Biochemist: What surface does this nanobody cover on its target, a serine acetyltransferase from Bacillaceae?

Target: MYNKNSKVSKLLYYFLFFLLYIPYKHITGVEIHPEAKIGEGLFIPHCTSIIISKSAVIGNEATIHQCTTIGLNYKTNKAPILGDNVFIGTNSSIVGGINIGDNVKVLPNSTVTKDFSKDLIIGGVPAKIIKENNILKDL

Starting nanobody: QVQLVESGGGLVQPRGSLRLSCAASGFTSPIIMMSWYRQAPGKEREMVSTILSKSGSTNYSDSVKGRFTISRDNAKNTVYLHMNSLKPEDTAVYYCNAEDYYEDPWGQGTQVTVSS

Structure prediction before any mutation:
Amino acid sequence: MYNKNSKVSKLLYYFLFFLLYIPYKHITGVEIHPEAKIGEGLFIPHCTSIIISKSAVIGNEATIHQCTTIGLNYKTNKAPILGDNVFIGTNSSIVGGINIGDNVKVLPNSTVTKDFSKDLIIGGVPAKIIKENNILKDL
Amino acid sequence: QVQLVESGGGLVQPRGSLRLSCAASGFTSPIIMMSWYRQAPGKEREMVSTILSKSGSTNYSDSVKGRFTISRDNAKNTVYLHMNSLKPEDTAVYYCNAEDYYEDPWGQGTQVTVSS
């Protein structure tokens, strides 16, 4: 759009830039590789600082919080495979050619570098089993 | 002291059956998950099957689905692996693992050999 640079037009441009650019810049903090395979129903409560590498697989109904990485192992060129209904807590990293089962909840501030079966709550650095995930019953 | 006592390994013909058992004792908190792993010569240890203590939810590797069944006796803290339709590829040392909140010890392993 080519507009004349009048004083009013410049002021309006800068006003709209800050109203639009700041939310857009916040949104662009999410980097999901086009080759990642993600199922239906992905929920991202806070769209910032999320990185999902190529070849990652994520099932249906995943919840991914901010400041998370689902990362490739560059030595093996393998990325994580996550099942359905996975919950990734804030500030967590899931890295390497690992398999995470359905209904796994990753607690905040966790580093996941090994396989975990379905229906678990996991957490820590490195992540370990905390308890069974019976979220539908334990709510 | 925490102990896992495995039994039931041996030599078996192809398409035969075996039942492995693993009794856990000495855990100070409830066991969350019991598992069977195996390690063939020259290969890394791989998951075979898992079972959760509270829900009873089971998981199997693709290589054993439909042939192996995991079950448990929570009163005895004992897990079983019922192996049917055995193949020479199933030859390995089978290890029991049990996990609670604090630790995840391994058994000593039991050899399963399927003659070719």

Structural biologist: It covers strands and a loop near the C-terminus, where the target's hydrophobic L120, I129 and I130 lie among polar residues such as S117, D119 and E132. Numbering is sequential along each chain, with no antibody scheme. All structures and binding effects here are computed predictions, not measurements.

Biochemist: What does K54→N do in the nanobody's CDR2?

Structural biologist: The mutant underperforms in silico, so the starting design remains the current lead. K54 lies against target E132 and hydrogen-bonds to it through the backbone. Asparagine may be too short to preserve that packing, though the mutant has no reliable pose to check.

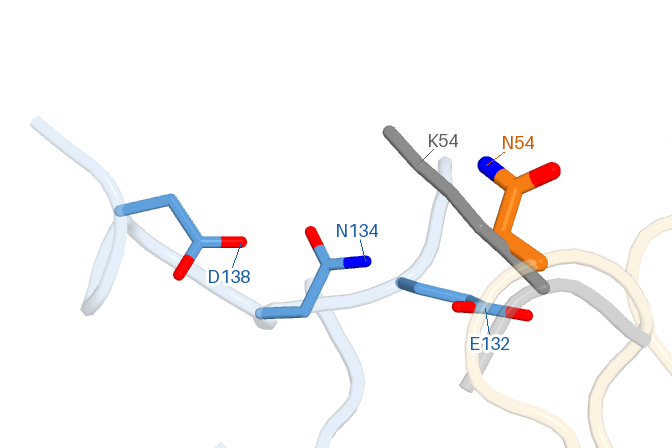
K54→N near target E132, N134 and D138, with the old side chain gray, the new one orange and target residues blue. Throughout, dashed lines are the polar contacts of just the one model drawn; only those that persist from model to model count as bonds in the text.

Biochemist: And L52→S and S55→P in CDR2, with Y101→F in CDR3?

Structural biologist: Predicted binding is far weaker. In the current lead, L52 rests on target D119, L120 and E132, S55 hydrogen-bonds to E132, and Y101 meets target K128 and I130. The mutant cannot be placed confidently, and no single substitution can be blamed.

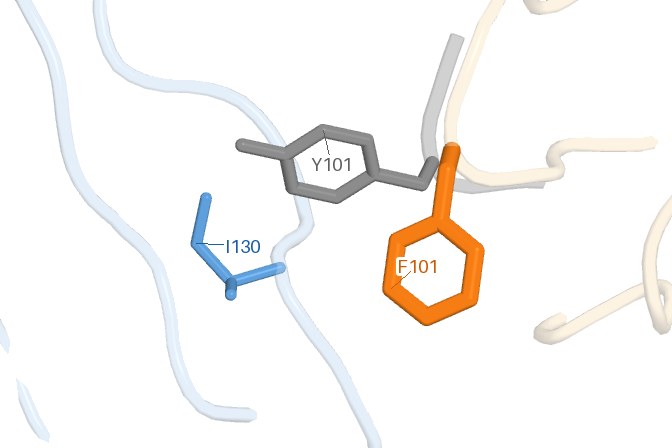
Y101→F overlaid on the earlier pose, beside target I130.

Biochemist: What about N59→D in CDR2?

Structural biologist: It is predicted to be neutral and is not kept. N59 grazes target S117, whereas aspartate settles against the oppositely charged target K118. Meanwhile, binder T50 loses its hydrogen bond to S117, perhaps cancelling any gain.

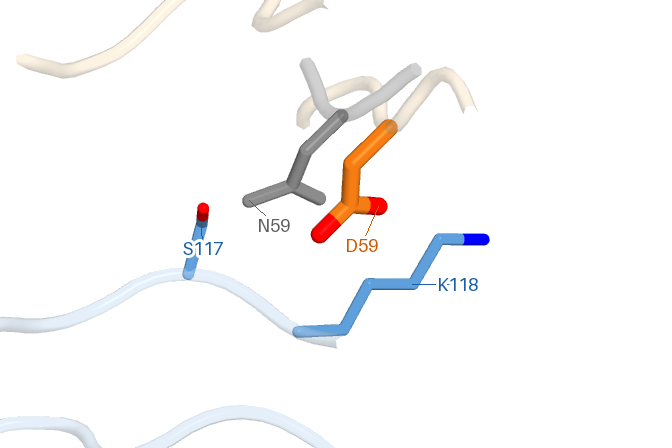
N59→D with target S117 and K118.

Biochemist: How does I32→H in CDR1 fare?

Structural biologist: It is predicted to be strongly deleterious. I32 packs against target I129 and K131. The mutant's pose is uncertain, but a polar ring probably suits their hydrocarbon surfaces poorly.

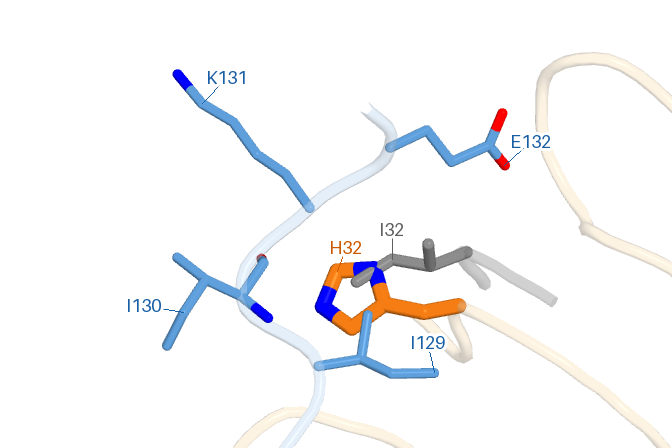
I32→H with target I129, I130, K131 and E132.

Biochemist: Back in CDR2, what about K54→L?

Structural biologist: Predicted binding is essentially unchanged, so lysine stays. Leucine preserves both the backbone hydrogen bond and the packing with target E132. Taken with the asparagine result, this suggests that lysine's hydrocarbon stretch matters more than its charge.

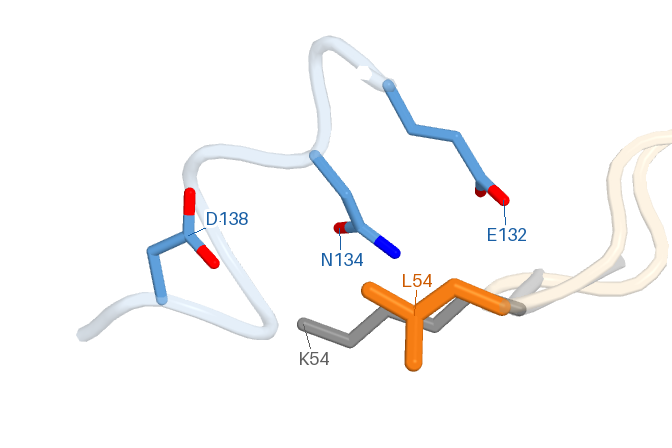
K54→L near target E132, N134 and D138.

Biochemist: And T50→N, also in CDR2?

Structural biologist: This mutant outperforms in silico and becomes the current lead. Both residues hydrogen-bond to target S117. Asparagine's longer reach may give that bond better geometry, though the contacts alone don't explain the gain.

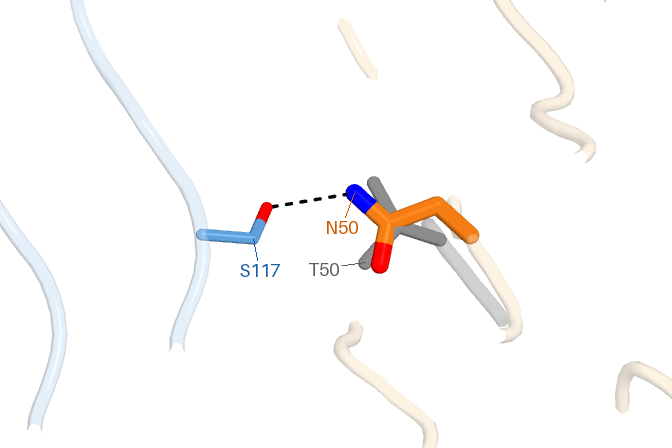
T50→N beside target S117.

Biochemist: What does S53→R do in that loop?

Structural biologist: It is predicted to be neutral, and serine stays. Either residue makes a backbone hydrogen bond to target E132, which probably explains the tolerance.

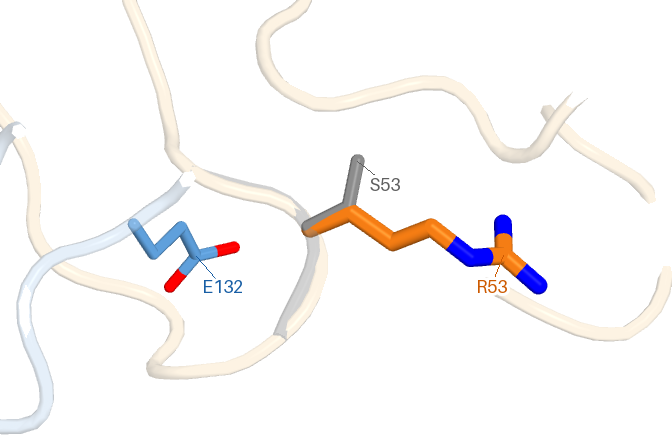
S53→R beside target E132.

Biochemist: And next door, L52→P?

Structural biologist: That is predicted to destabilize the complex severely, leaving no dependable pose. Proline likely gives up leucine's packing across target D119, L120 and E132, and may distort the neighbouring backbone.

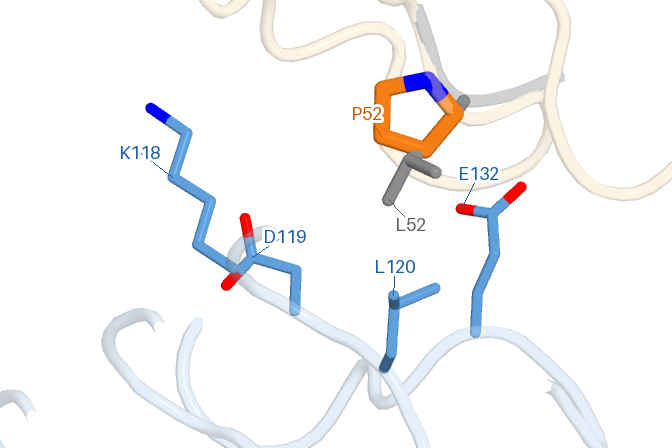
L52→P overlaid on the earlier pose, with target K118, D119, L120 and E132.

Biochemist: Suppose M33→Q in CDR1 comes with S53→R and Y101→L?

Structural biologist: The mutant roughly matches the current lead in silico and is set aside. Glutamine lies on target I129 as methionine does, and arginine retains the backbone bond to E132. Leucine, like tyrosine, touches target I130 and makes a backbone hydrogen bond to K128, so the aromatic ring seems dispensable.

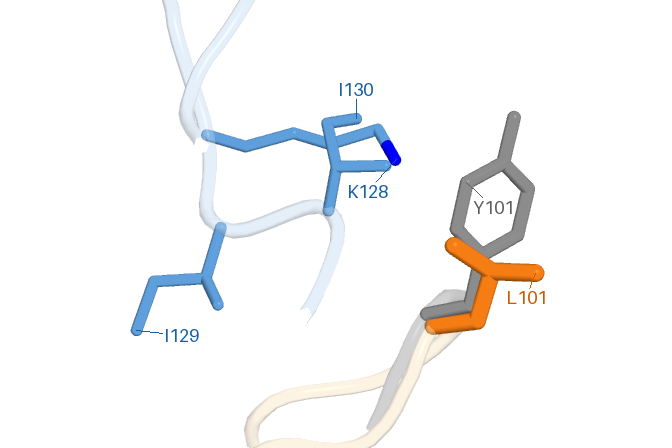
Y101→L with target K128, I129 and I130.

Biochemist: How about I32→T, S55→N and Y101→F, one in each CDR?

Structural biologist: Together they underperform badly in silico, with no trustworthy pose. Threonine could erode the packing on target I129 and K131, and asparagine could upset the hydrogen bonds to E132, while phenylalanine removes a hydroxyl from the ring beside I130. Their effects can't be separated.

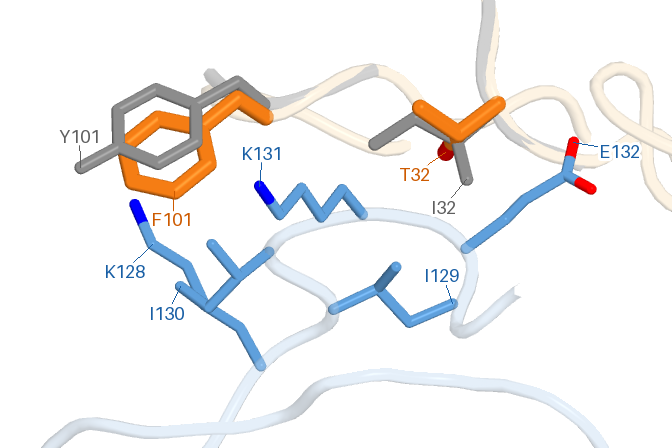
I32→T and Y101→F overlaid on the earlier pose, with target K128 through E132.

Biochemist: And M33→Q with the CDR3 substitutions E99→A and Y101→L?

Structural biologist: These are predicted to stabilize the complex, and all three enter the current lead. Q33 and L101 maintain their predecessors' contacts, while alanine only brushes target I129, where E99 packs. Removing a charge beside that hydrophobic residue may help, but no mutant isolates E99→A.

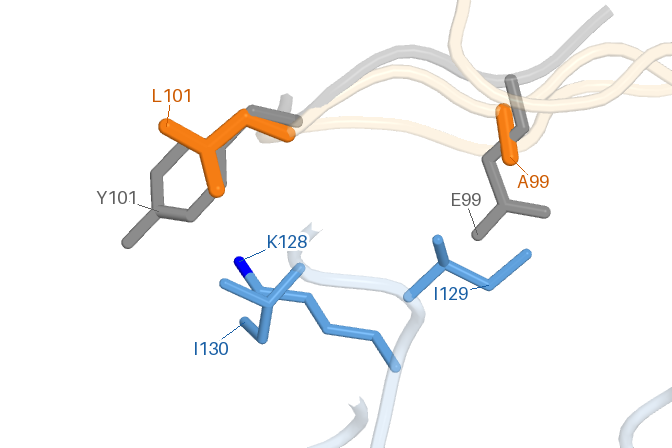
Y101→L and E99→A with target K128, I129 and I130.

Biochemist: What happens with D100→S in CDR3?

Structural biologist: It is predicted to be beneficial and is carried forward. Both residues make only glancing contact with target I129, so the contacts leave this gain unexplained.

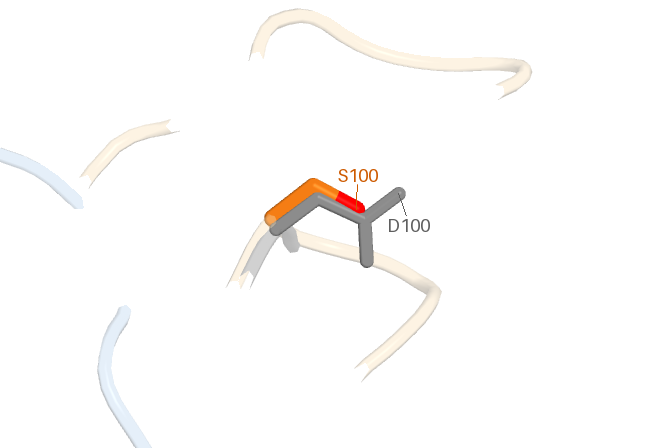
D100→S, with no target residue close enough to draw.

Biochemist: What about L52→W and T58→V in CDR2, plus S100→D?

Structural biologist: Predicted binding is much weaker, and the pose is unresolved. Tryptophan may be too bulky for leucine's place against target D119 and E132. However, T58, which skims target K118, also changes, and S100→D reverses a favorable substitution, so the cause is uncertain.

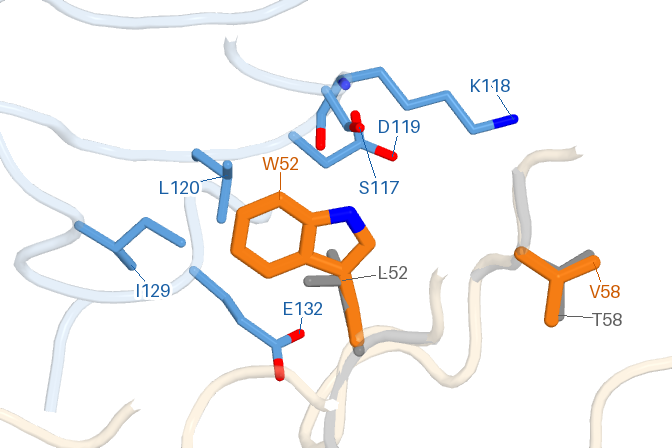
L52→W and T58→V overlaid on the earlier pose, with target residues including K118, D119 and E132.

Biochemist: And L52→N alone?

Structural biologist: It is predicted to be highly deleterious. No convincing pose emerges, but asparagine is close to leucine in size, which suggests that packing against target D119 and E132 needs a nonpolar side chain.

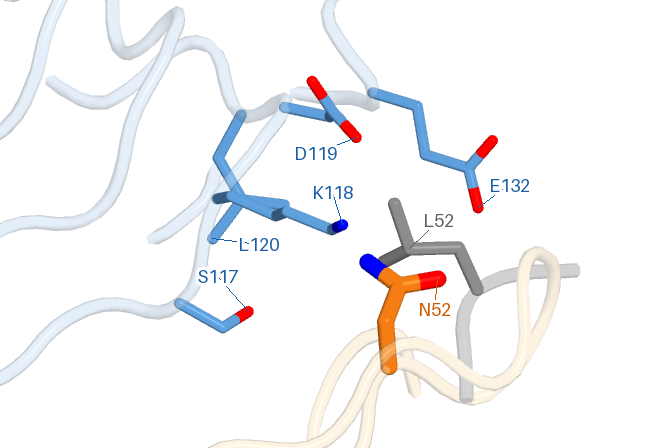
L52→N with target S117, K118, D119, L120 and E132.

Biochemist: How does L52→I compare?

Structural biologist: It underperforms the current lead by a wide margin in silico and cannot be positioned reliably. Isoleucine is just as hydrophobic but branches nearer the backbone, so the fit against target D119 and E132 apparently depends on shape too.

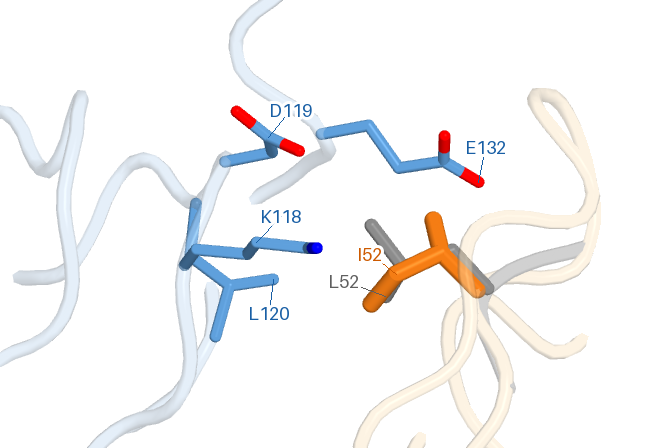
L52→I overlaid on the earlier pose, with target K118, D119, L120 and E132.

Biochemist: And L101→E in CDR3?

Structural biologist: Predicted binding is about the same, and leucine stays. Glutamate loses the packing on target I130 but holds the backbone hydrogen bond to K128, which may be the more important contact.

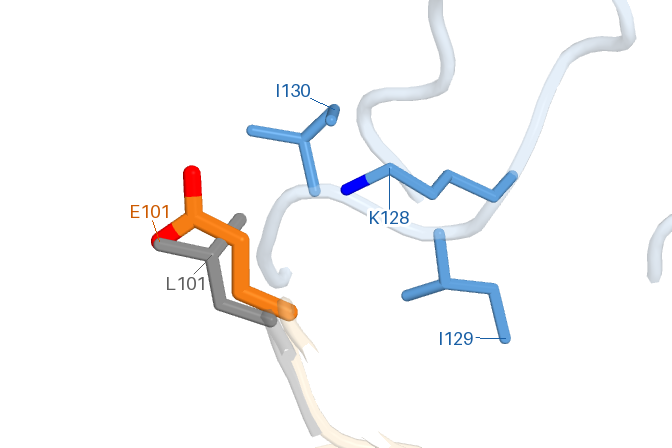
L101→E with target K128, I129 and I130.

Biochemist: Which design comes out best overall?

Structural biologist: The one carrying M33→Q, T50→N, E99→A, D100→S and Y101→L. Its predicted binding is far stronger than the starting nanobody's, with moderate confidence in the modelled interface.

Its sequence: QVQLVESGGGLVQPRGSLRLSCAASGFTSPIIQMSWYRQAPGKEREMVSNILSKSGSTNYSDSVKGRFTISRDNAKNTVYLHMNSLKPEDTAVYYCNAASLYEDPWGQGTQVTVSS

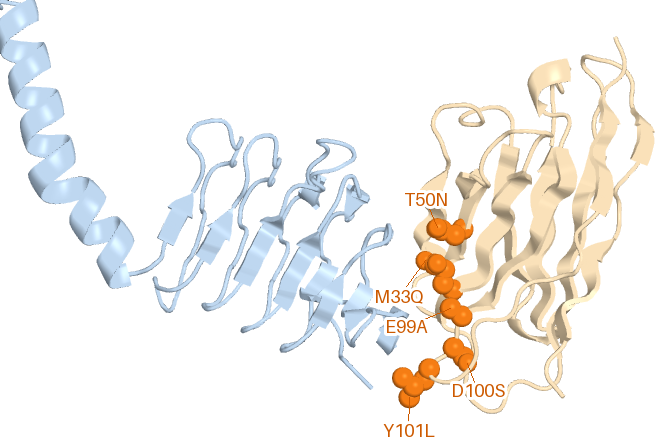
The final complex, with the target pale blue, the binder pale orange and side chains that differ from the start as orange spheres.

Biochemist: So what does this target want from a binder?

Structural biologist: The predictions favor leucine at binder position 52, against target D119 and E132, and isoleucine at 32, against I129 and K131. Around them they favor hydrogen bonds: binder N50 to target S117, S57 to D119, and both the S55 side chain and the backbone of 53 to 55 to E132.

Position 54 seems to need enough hydrocarbon to pack, as in lysine or leucine. Positions 53 and 101, which bond through the backbone, accept varied side chains, and 33 appears to take methionine or glutamine. Small, uncharged residues are favored at 100 and, less certainly, at 99.

The predictions argue against asparagine at 54, histidine and possibly other polar residues at 32, and replacing L52, even with isoleucine. Changing S55 also calls for caution, although that evidence comes only from combined substitutions.